# Side-chain replacements in a minibinder against an AraC family regulator

The target is an AraC family transcriptional regulator from Bacillales, possibly a single domain of the full protein. Its binding site is mostly helical, with aromatic and aliphatic side chains interspersed among charged ones.

Target sequence: MEQNILNPVSVNDLAYLSGRSLSSFKRDFQTIYNTSPSLWIRQKRLEKAKELLTYSAMSVTDVCFTTGFENVAHFSRVFKEHFGYTPSSYKQQLS

Starting 65-residue minibinder: QHLSPKMREARARVEKMAPLLLELLEGFIKAKDPEERRQLQKAINAIIGGDGEEEEEEKKKKKKR

Predicted complex (target, then binder):
């Protein structure tokens, strides 16, 4: 199941959006979702991070790097901005 | 809210791409191989376009010229 994660993403779909269409896509995305694609994916990373904190034994540091953030301080700040509490306090609440 | 025909086409395109971005992210989170993770991150970045920060760094470099 995992070995084919890239196969569902069509090279043609990426090529379609990589040039002239990319600027149009970003504009349309902002109009439809009222956020940028970059910010939207960051929010999805934060949602996955909370899921990992909830259902796994991973440390805050491990969750940070697993979900693609480059440092824990930045991760903690944006996590708190999004959810209203830090990853550490959320994890402590679960215990 | 009622969307114009043009906005309905734009919405359909965005809704097609959003699941692709999520699949790439889920693959990135599950991947253990550093090279696979780099390739998945590169694919995500190609779609989202490096939203602003890379552009500011390029401007800083160009100002020296």
């Amino acid at each position: 199941m995992e070995q084919n994660i890239l196969n569902p993403v069509s090279v043609n779909d990426l090529a379609y959006l990589s040039g002239r269409s990319l600027s149009s896509f970003k504009r349309d995305f902002q109009t439809i979702y009222n956020t940028s694609p970059s910010l939207w994916i960051r929010q999805k990373r934060l949602e996955k991070a909370k899921e990992l904190l909830t259902y796994s034994a991973m440390s805050v540091t491990d969750v940070c790097f697993t979900t693609g953030f480059e440092n824990v301080a930045h991760f903690s700040r944006v996590f708190k901005e999004h959810f209203g509490y830090t990853p550490s306090s959320y994890k402590q609440q679960l215990s | 809210q009622h969307l114009s025909p043009k906005m309905r086409e734009a919405r359909a395109r965005v809704e097609k791409m959003a699941p692709l971005l999520l699949e790439l992210l889920e693959g990135f989170i599950k991947a253990k191989d550093p090279e696979e993770r780099r390739q998945l991150q590169k694919a995500i970045n190609a779609i989202i376009g490096g939203d602003g920060e890379e552009e500011e760094e390029e401007k800083k470099k160009k100002k020296k010229r």

All structures and binding outcomes here come from computation, not laboratory measurement. Each variant is made from, and compared with, the working design, meaning the best design so far. Replacements always refer to the binder.

## R13H+E54Q+E58R

The R13H+E54Q+E58R variant shows improved predicted binding. In binder helix 1, R13 packs against and hydrogen-bonds to target Y16 and forms a salt bridge with target D28. The shorter histidine trades these for packing against target L17. In helix 3, Q54 gains contact with target E70, while position 58 remains unengaged. Binder L20 loses target D13.

Removing a negative charge near target E70 may help, but no replacement can be credited alone. All three enter the working design.

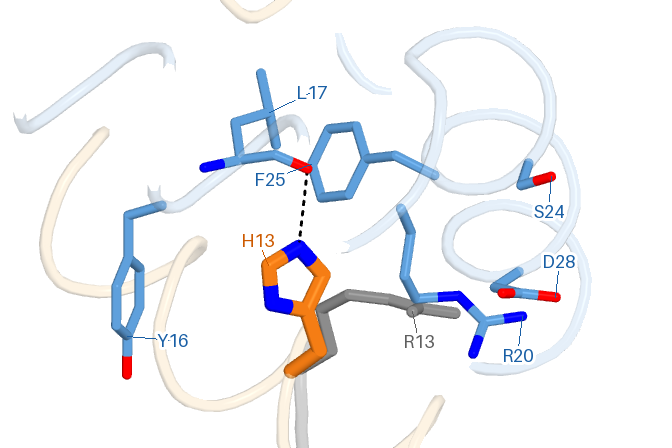
R13H near target Y16, L17 and D28, with the old side chain gray, the new one orange and target residues blue. These views use one predicted model apiece and draw its polar contacts as dashes; the text goes by what most predictions agree on, which may be fewer bonds.

## E53Q

Taken on its own, E53Q appears neutral for predicted binding. In helix 3, binder E53 forms a salt bridge with target R42, lies against target F69 and hydrogen-bonds to target H74. Uncharged glutamine maintains none of these, which suggests that they add little net stability. The working design keeps E53.

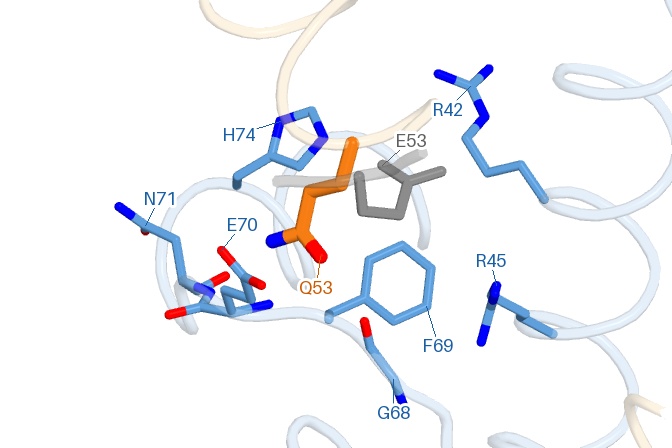
E53Q with target R42, F69 and H74.

## L25I

The L25I variant is predicted to bind less strongly than the working design. Binder L25, in helix 1, fits against target I41, K44 and R45, whereas isoleucine reaches only I41. Other contacts shift: binder M17 exchanges target L17 for S18, binder V14 loses target I32, and binder L20 and L21 gain target L14 and F25, respectively.

Both isomers are hydrophobic, so shape probably matters, with isoleucine branching closer to the backbone. Leucine stays.

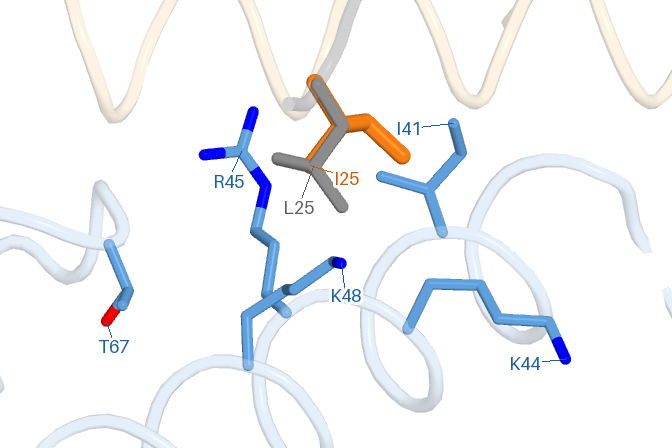
L25I beside target I41, K44 and R45.

## A10S+R11S+E53D

As a set, A10S+R11S+E53D underperforms the working design in the predictions. In helix 1, S10 keeps alanine's contact with target D28 and adds a hydrogen bond, but S11 only grazes target I32, against which arginine packs. The shorter D53 retains just a marginal contact with target R42, and binder L20 gains target L14.

Since E53Q sheds its contacts harmlessly, weaker packing at position 11 is a plausible, though unisolated, cause. The set is dropped.

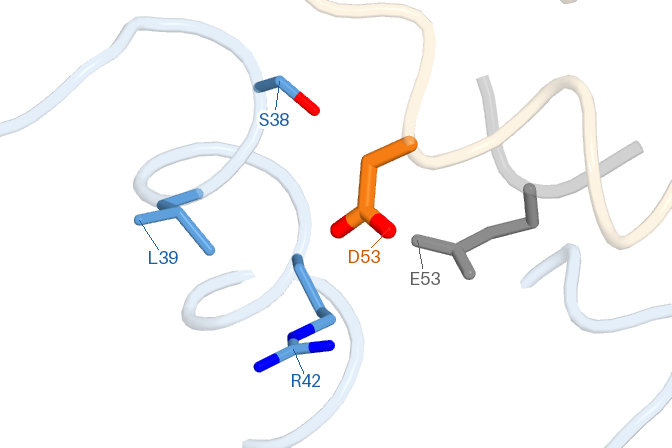
E53D near target S38, L39 and R42, with the old binder superimposed on the new pose.

## A10F+R11E+Q41R

A10F+R11E+Q41R yields a binder expected to grip the target far less firmly. The original residues contact target D28, I32 and R45, respectively, but the variant has no reliable modelled placement, so its contacts are unknown. Phenylalanine might crowd target D28, glutamate might repel it, and arginine in helix 2 might repel target R45. None is retained.

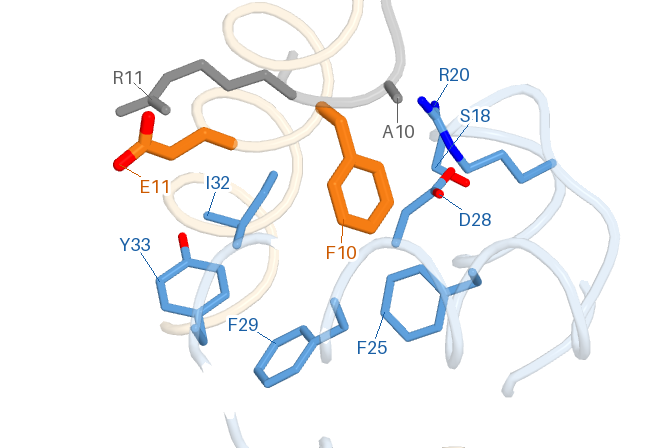
A10F and R11E with target D28, F29 and I32.

## V14F+A43I+K60Q

The model suggests that V14F+A43I+K60Q leaves affinity lower than before. Binder V14, in helix 1, nestles among target F25, D28, F29, I32 and Y33. Phenylalanine keeps target F25 and F29 and reaches W40, but loses the rest. Binder A10 also loses target D28, and binder I47 loses target F25.

New contacts do not compensate: I43 in helix 2 meets target V11, Q60 in helix 3 hydrogen-bonds to target H74 and R77, and the binder G49 backbone hydrogen-bonds to target K26. The ring may be too large for the space valine fills. The working design is unchanged.

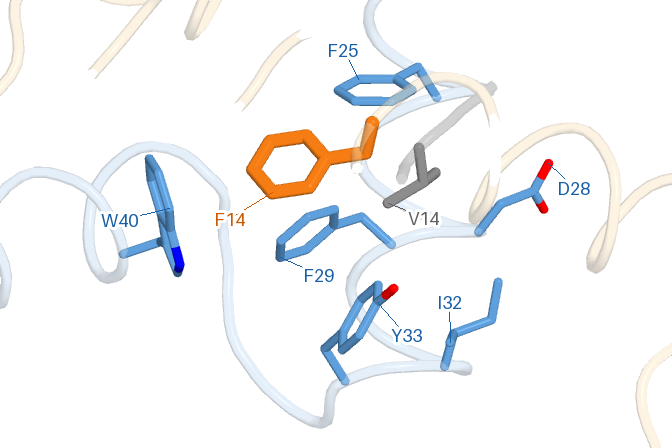
V14F among target F25, F29, I32, Y33 and W40.

## E15I

The E15I variant shows greatly reduced predicted binding. Binder E15, in helix 1, only brushes target Y33, yet with isoleucine the binder cannot be placed with confidence. The contacts do not explain so large an effect. Glutamate stays.

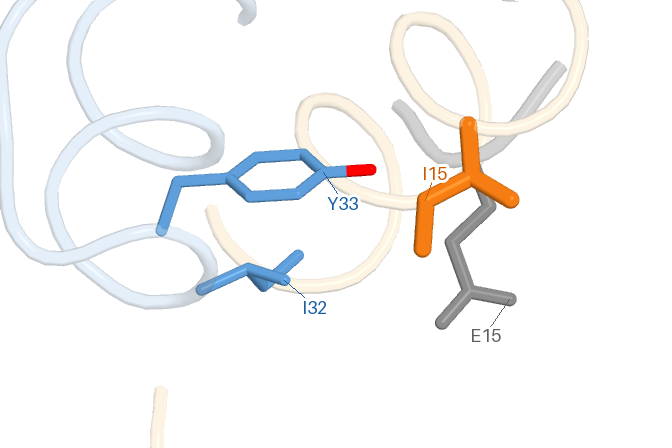
E15I near target I32 and Y33, with the variant superimposed on the earlier pose.

## E36R+R37D+E53R

Taken together, E36R+R37D+E53R appears strongly unfavorable for predicted binding. No dependable pose emerges after these charge reversals. In helix 2 of the working design, E36 has no steady partner, but R37 hydrogen-bonds to the backbone of target F65 and T66 and rests against T66.

Aspartate has neither arginine's reach nor its hydrogen-bond donors. This makes R37D a likelier cause than the loss of E53's dispensable contacts, although it is not tested alone. The set is discarded.

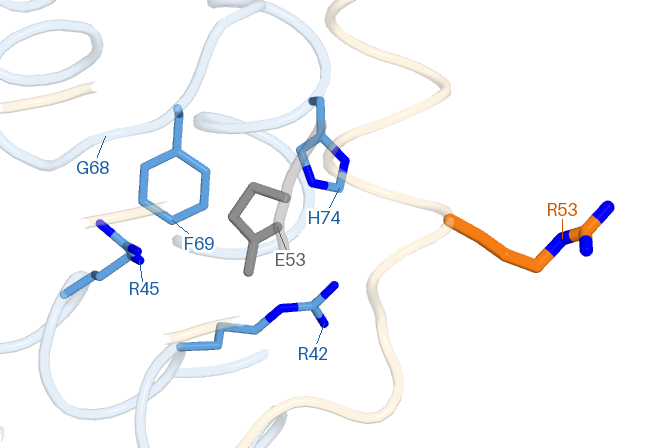
E53R near target R42, F69 and H74, with the variant superimposed on the earlier pose.

## E26W+E53Y+E57V

In the model, E26W+E53Y+E57V seems to bind about as strongly as the working design. In helix 1, W26 preserves glutamate's packing against target K48 but not its salt bridge. Y53 loses the contacts of E53, and V57 loses a faint contact with target H74. Binder I47 gains target V11, while binder M17 loses target L17.

The salt bridges appear expendable, although gains and losses could be cancelling. Nothing is carried forward.

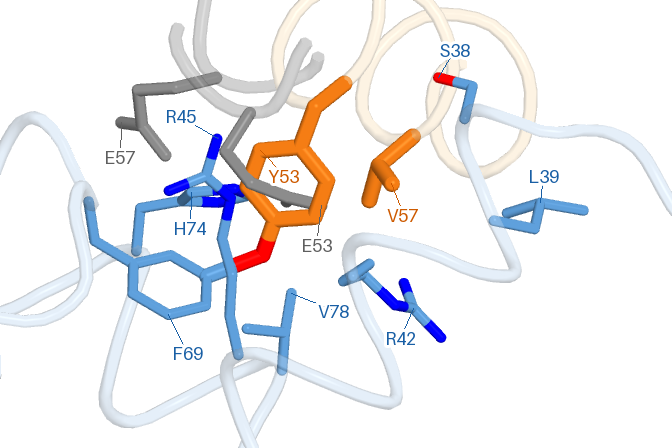
E53Y and E57V with target R42, F69 and H74, the old binder overlaid on the new pose.

## A10L+L22N+E53R

The set A10L+L22N+E53R falls far below the working design in predicted binding. L10 adds target I32 to the existing D28 contact, while binder V14 loses target I32 and R53 finds no steady partner. In helix 1, L22 lies against target W40 and K44, which asparagine scarcely reaches.

A short polar amide is a poor match for an indole ring and lysine's hydrocarbon stem, so L22N may contribute. However, E53R also occurs in an earlier large loss and cannot be excluded. The set is dropped.

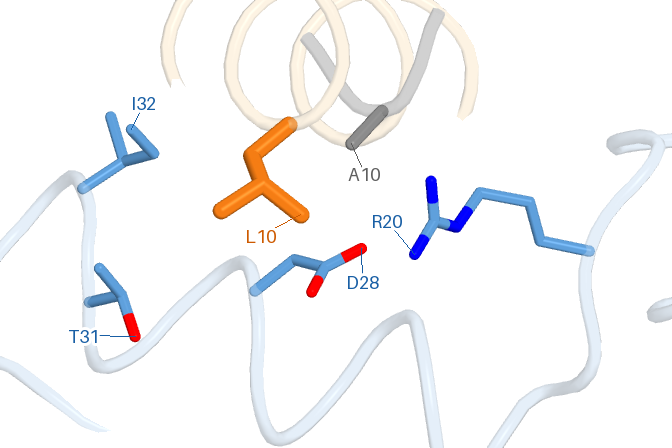
A10L beside target D28, T31 and I32.

## L22I

L22I yields a binder predicted to hold the target about as firmly as before. Isoleucine preserves the packing against target W40 and K44, although binder M17 loses target L17. Unlike binder position 25, this position seems to accept either hydrophobic shape. With no clear gain, leucine stays.

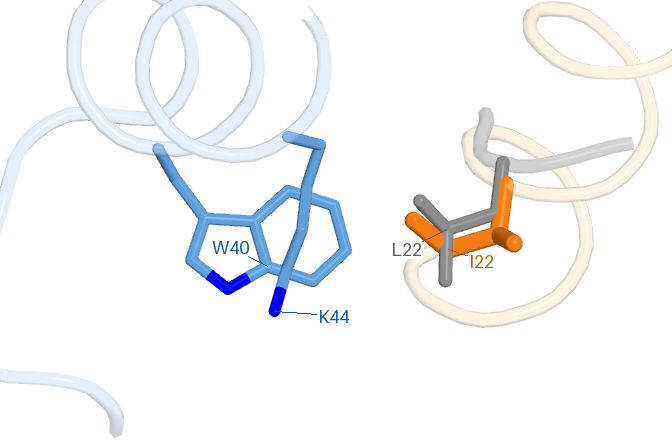
L22I beside target W40 and K44.

## L21N+L25F+Q54N

The model suggests that L21N+L25F+Q54N leaves affinity far lower. In the working design, L21 meets target W40, L25 meets target I41, K44 and R45, and Q54 meets target E70. The variant gives no trustworthy arrangement for comparison. Making one leucine polar and enlarging another a helical turn away plausibly disrupts the hydrophobic face of helix 1. None is kept.

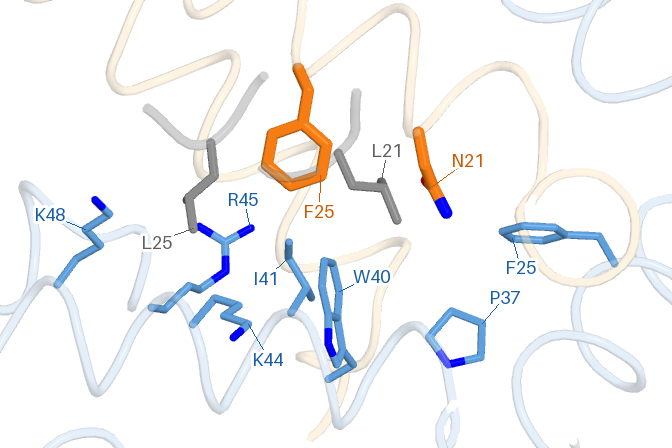
L21N and L25F near target W40, I41, K44 and R45, with the variant overlaid on the earlier pose.

## V14F+L25Y+E57N

The V14F+L25Y+E57N variant shows sharply reduced predicted binding, and its placement is uncertain. Aromatic rings replace binder V14, which faces target F25, F29 and Y33, and binder L25, which faces target I41, K44 and R45. Crowding at these positions seems a likelier cause than altering the slight contact between binder E57 and target H74. The working design stands.

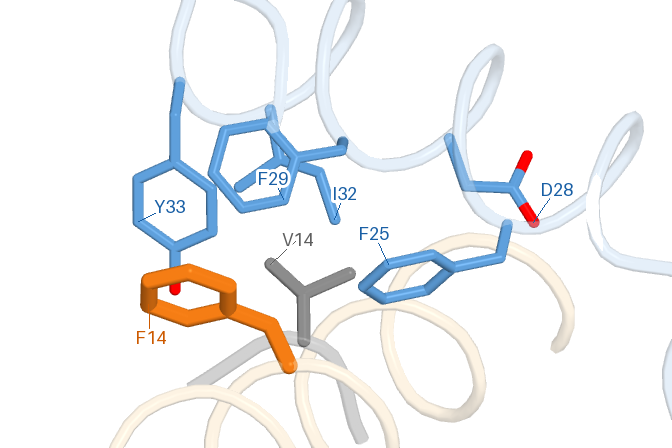
V14F with target F25, F29, I32 and Y33.

## L22Q+I29M+I44V

Taken as a group, L22Q+I29M+I44V appears to weaken predicted binding. Q22 keeps target W40 but loses K44. In helix 1, M29 adds target R45 to isoleucine's contacts with target K48 and T67. In helix 2, V44 still skims target R45 but no longer I41.

Binder A18 also loses target W40, and binder E26 loses its salt bridge to target K48. Poorer packing around target W40 may outweigh methionine's added reach. The set is not adopted.

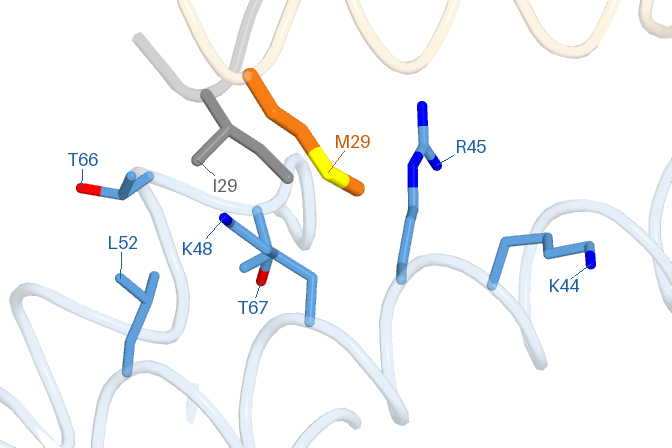
I29M among target R45, K48 and T67.

## P19R

The P19R variant is predicted to bind more strongly than the working design. Neither side chain makes steady contact with the target, so direct contacts do not explain the gain. Proline lacks the backbone hydrogen needed for regular helical bonding, and removing it may steady helix 1 between interface residues A18, L21 and L22. The added charge could also matter. P19R joins the working design.

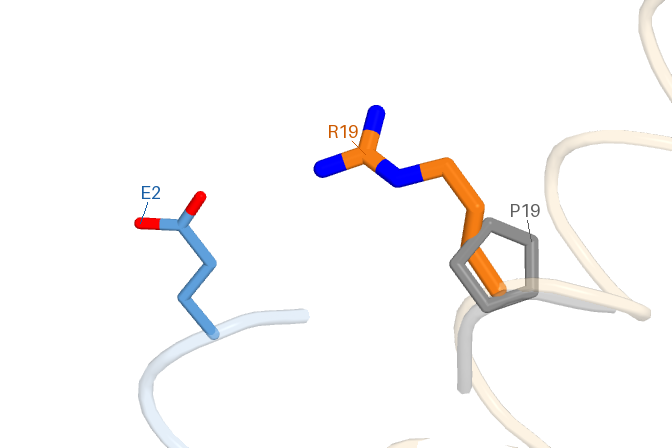
P19R with target E2.

## A10S+A18M+Q41Y

Against the updated working design, A10S+A18M+Q41Y is predicted to underperform. S10 still contacts target D28. In helix 1, M18 extends beyond alanine's contact with target W40 to reach target F29 and Y33. In helix 2, tyrosine replaces the hydrogen bond from Q41 to target R45 with a glancing touch.

The lost bond or methionine's bulk could be responsible, and additional contacts need not mean a better fit. The set is dropped.

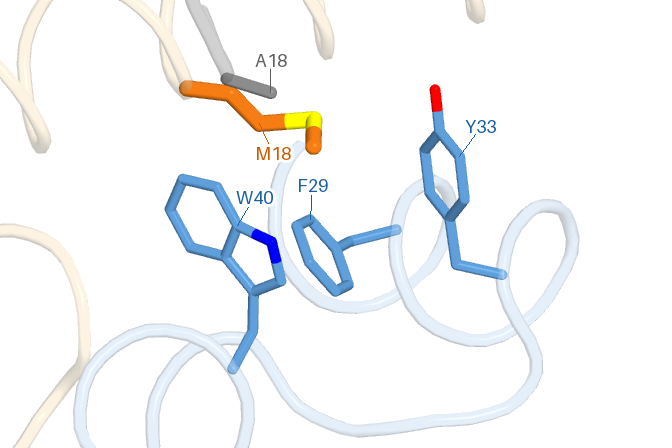
A18M among target F29, Y33 and W40.

## E23R+Q41Y+E57L

E23R+Q41Y+E57L yields a binder expected to hold the target less firmly. In helix 1, R23 loses glutamate's faint contact with target I5. Y41 has no steady partner, and L57 gives up glutamate's packing against target H74, merely brushing target N71.

Both Q41Y variants lose the hydrogen bond to target R45 and fare worse, which suggests, without proving, that the bond matters. These replacements are not retained.

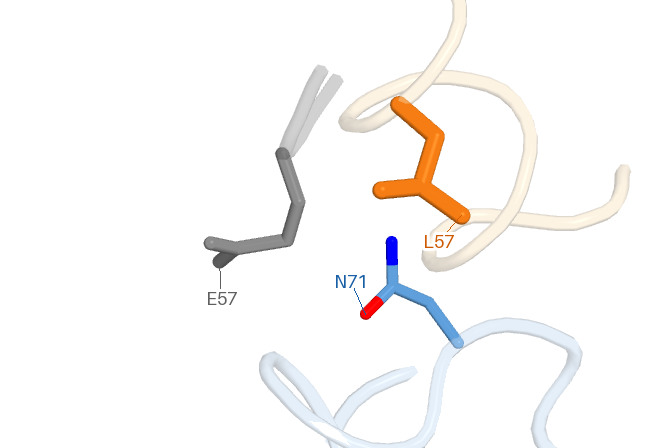
E57L near target N71, with the old binder overlaid on the new pose.

## R13H+P19R+E54Q+E58R

The best design overall carries R13H+P19R+E54Q+E58R. It is predicted to bind far better than the starting design, and its interface is modelled with confidence.

Final sequence: QHLSPKMREARAHVEKMARLLLELLEGFIKAKDPEERRQLQKAINAIIGGDGEQEEERKKKKKKR

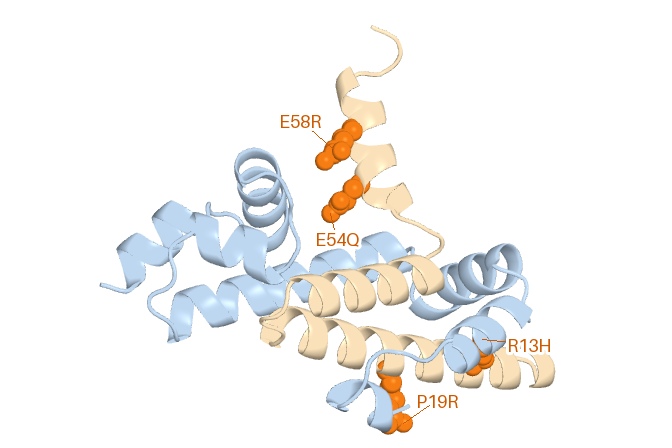
The final complex, with the target pale blue, the binder pale orange and side chains that differ from the start as orange spheres.

The predictions favor a closely fitted hydrophobic face on binder helix 1. Compact V14 sits among target F25, F29, I32 and Y33, and binder M17 covers target L17 and F25. Binder A18, L21 and L22 meet target W40, with either leucine or isoleucine acceptable at position 22. Binder position 25 prefers leucine against target I41, K44 and R45, while binder F28 and I29 extend the face to target T67.

On helix 2, the favored design keeps I47 and I48 for packing, R37 for hydrogen bonds to the backbone of target F65 and T66, and Q41 for its bond to target R45. The salt bridges of binder E26 and E53 appear optional. Despite little direct contact, the predictions also prefer arginine to proline at binder position 19 and glutamate to isoleucine at 15.

Combined replacements give more tentative guidance on what to avoid in the binder: aromatic bulk at positions 14 and 25, polar amides at 21 and 22, aspartate at 37, and tyrosine or arginine at 41.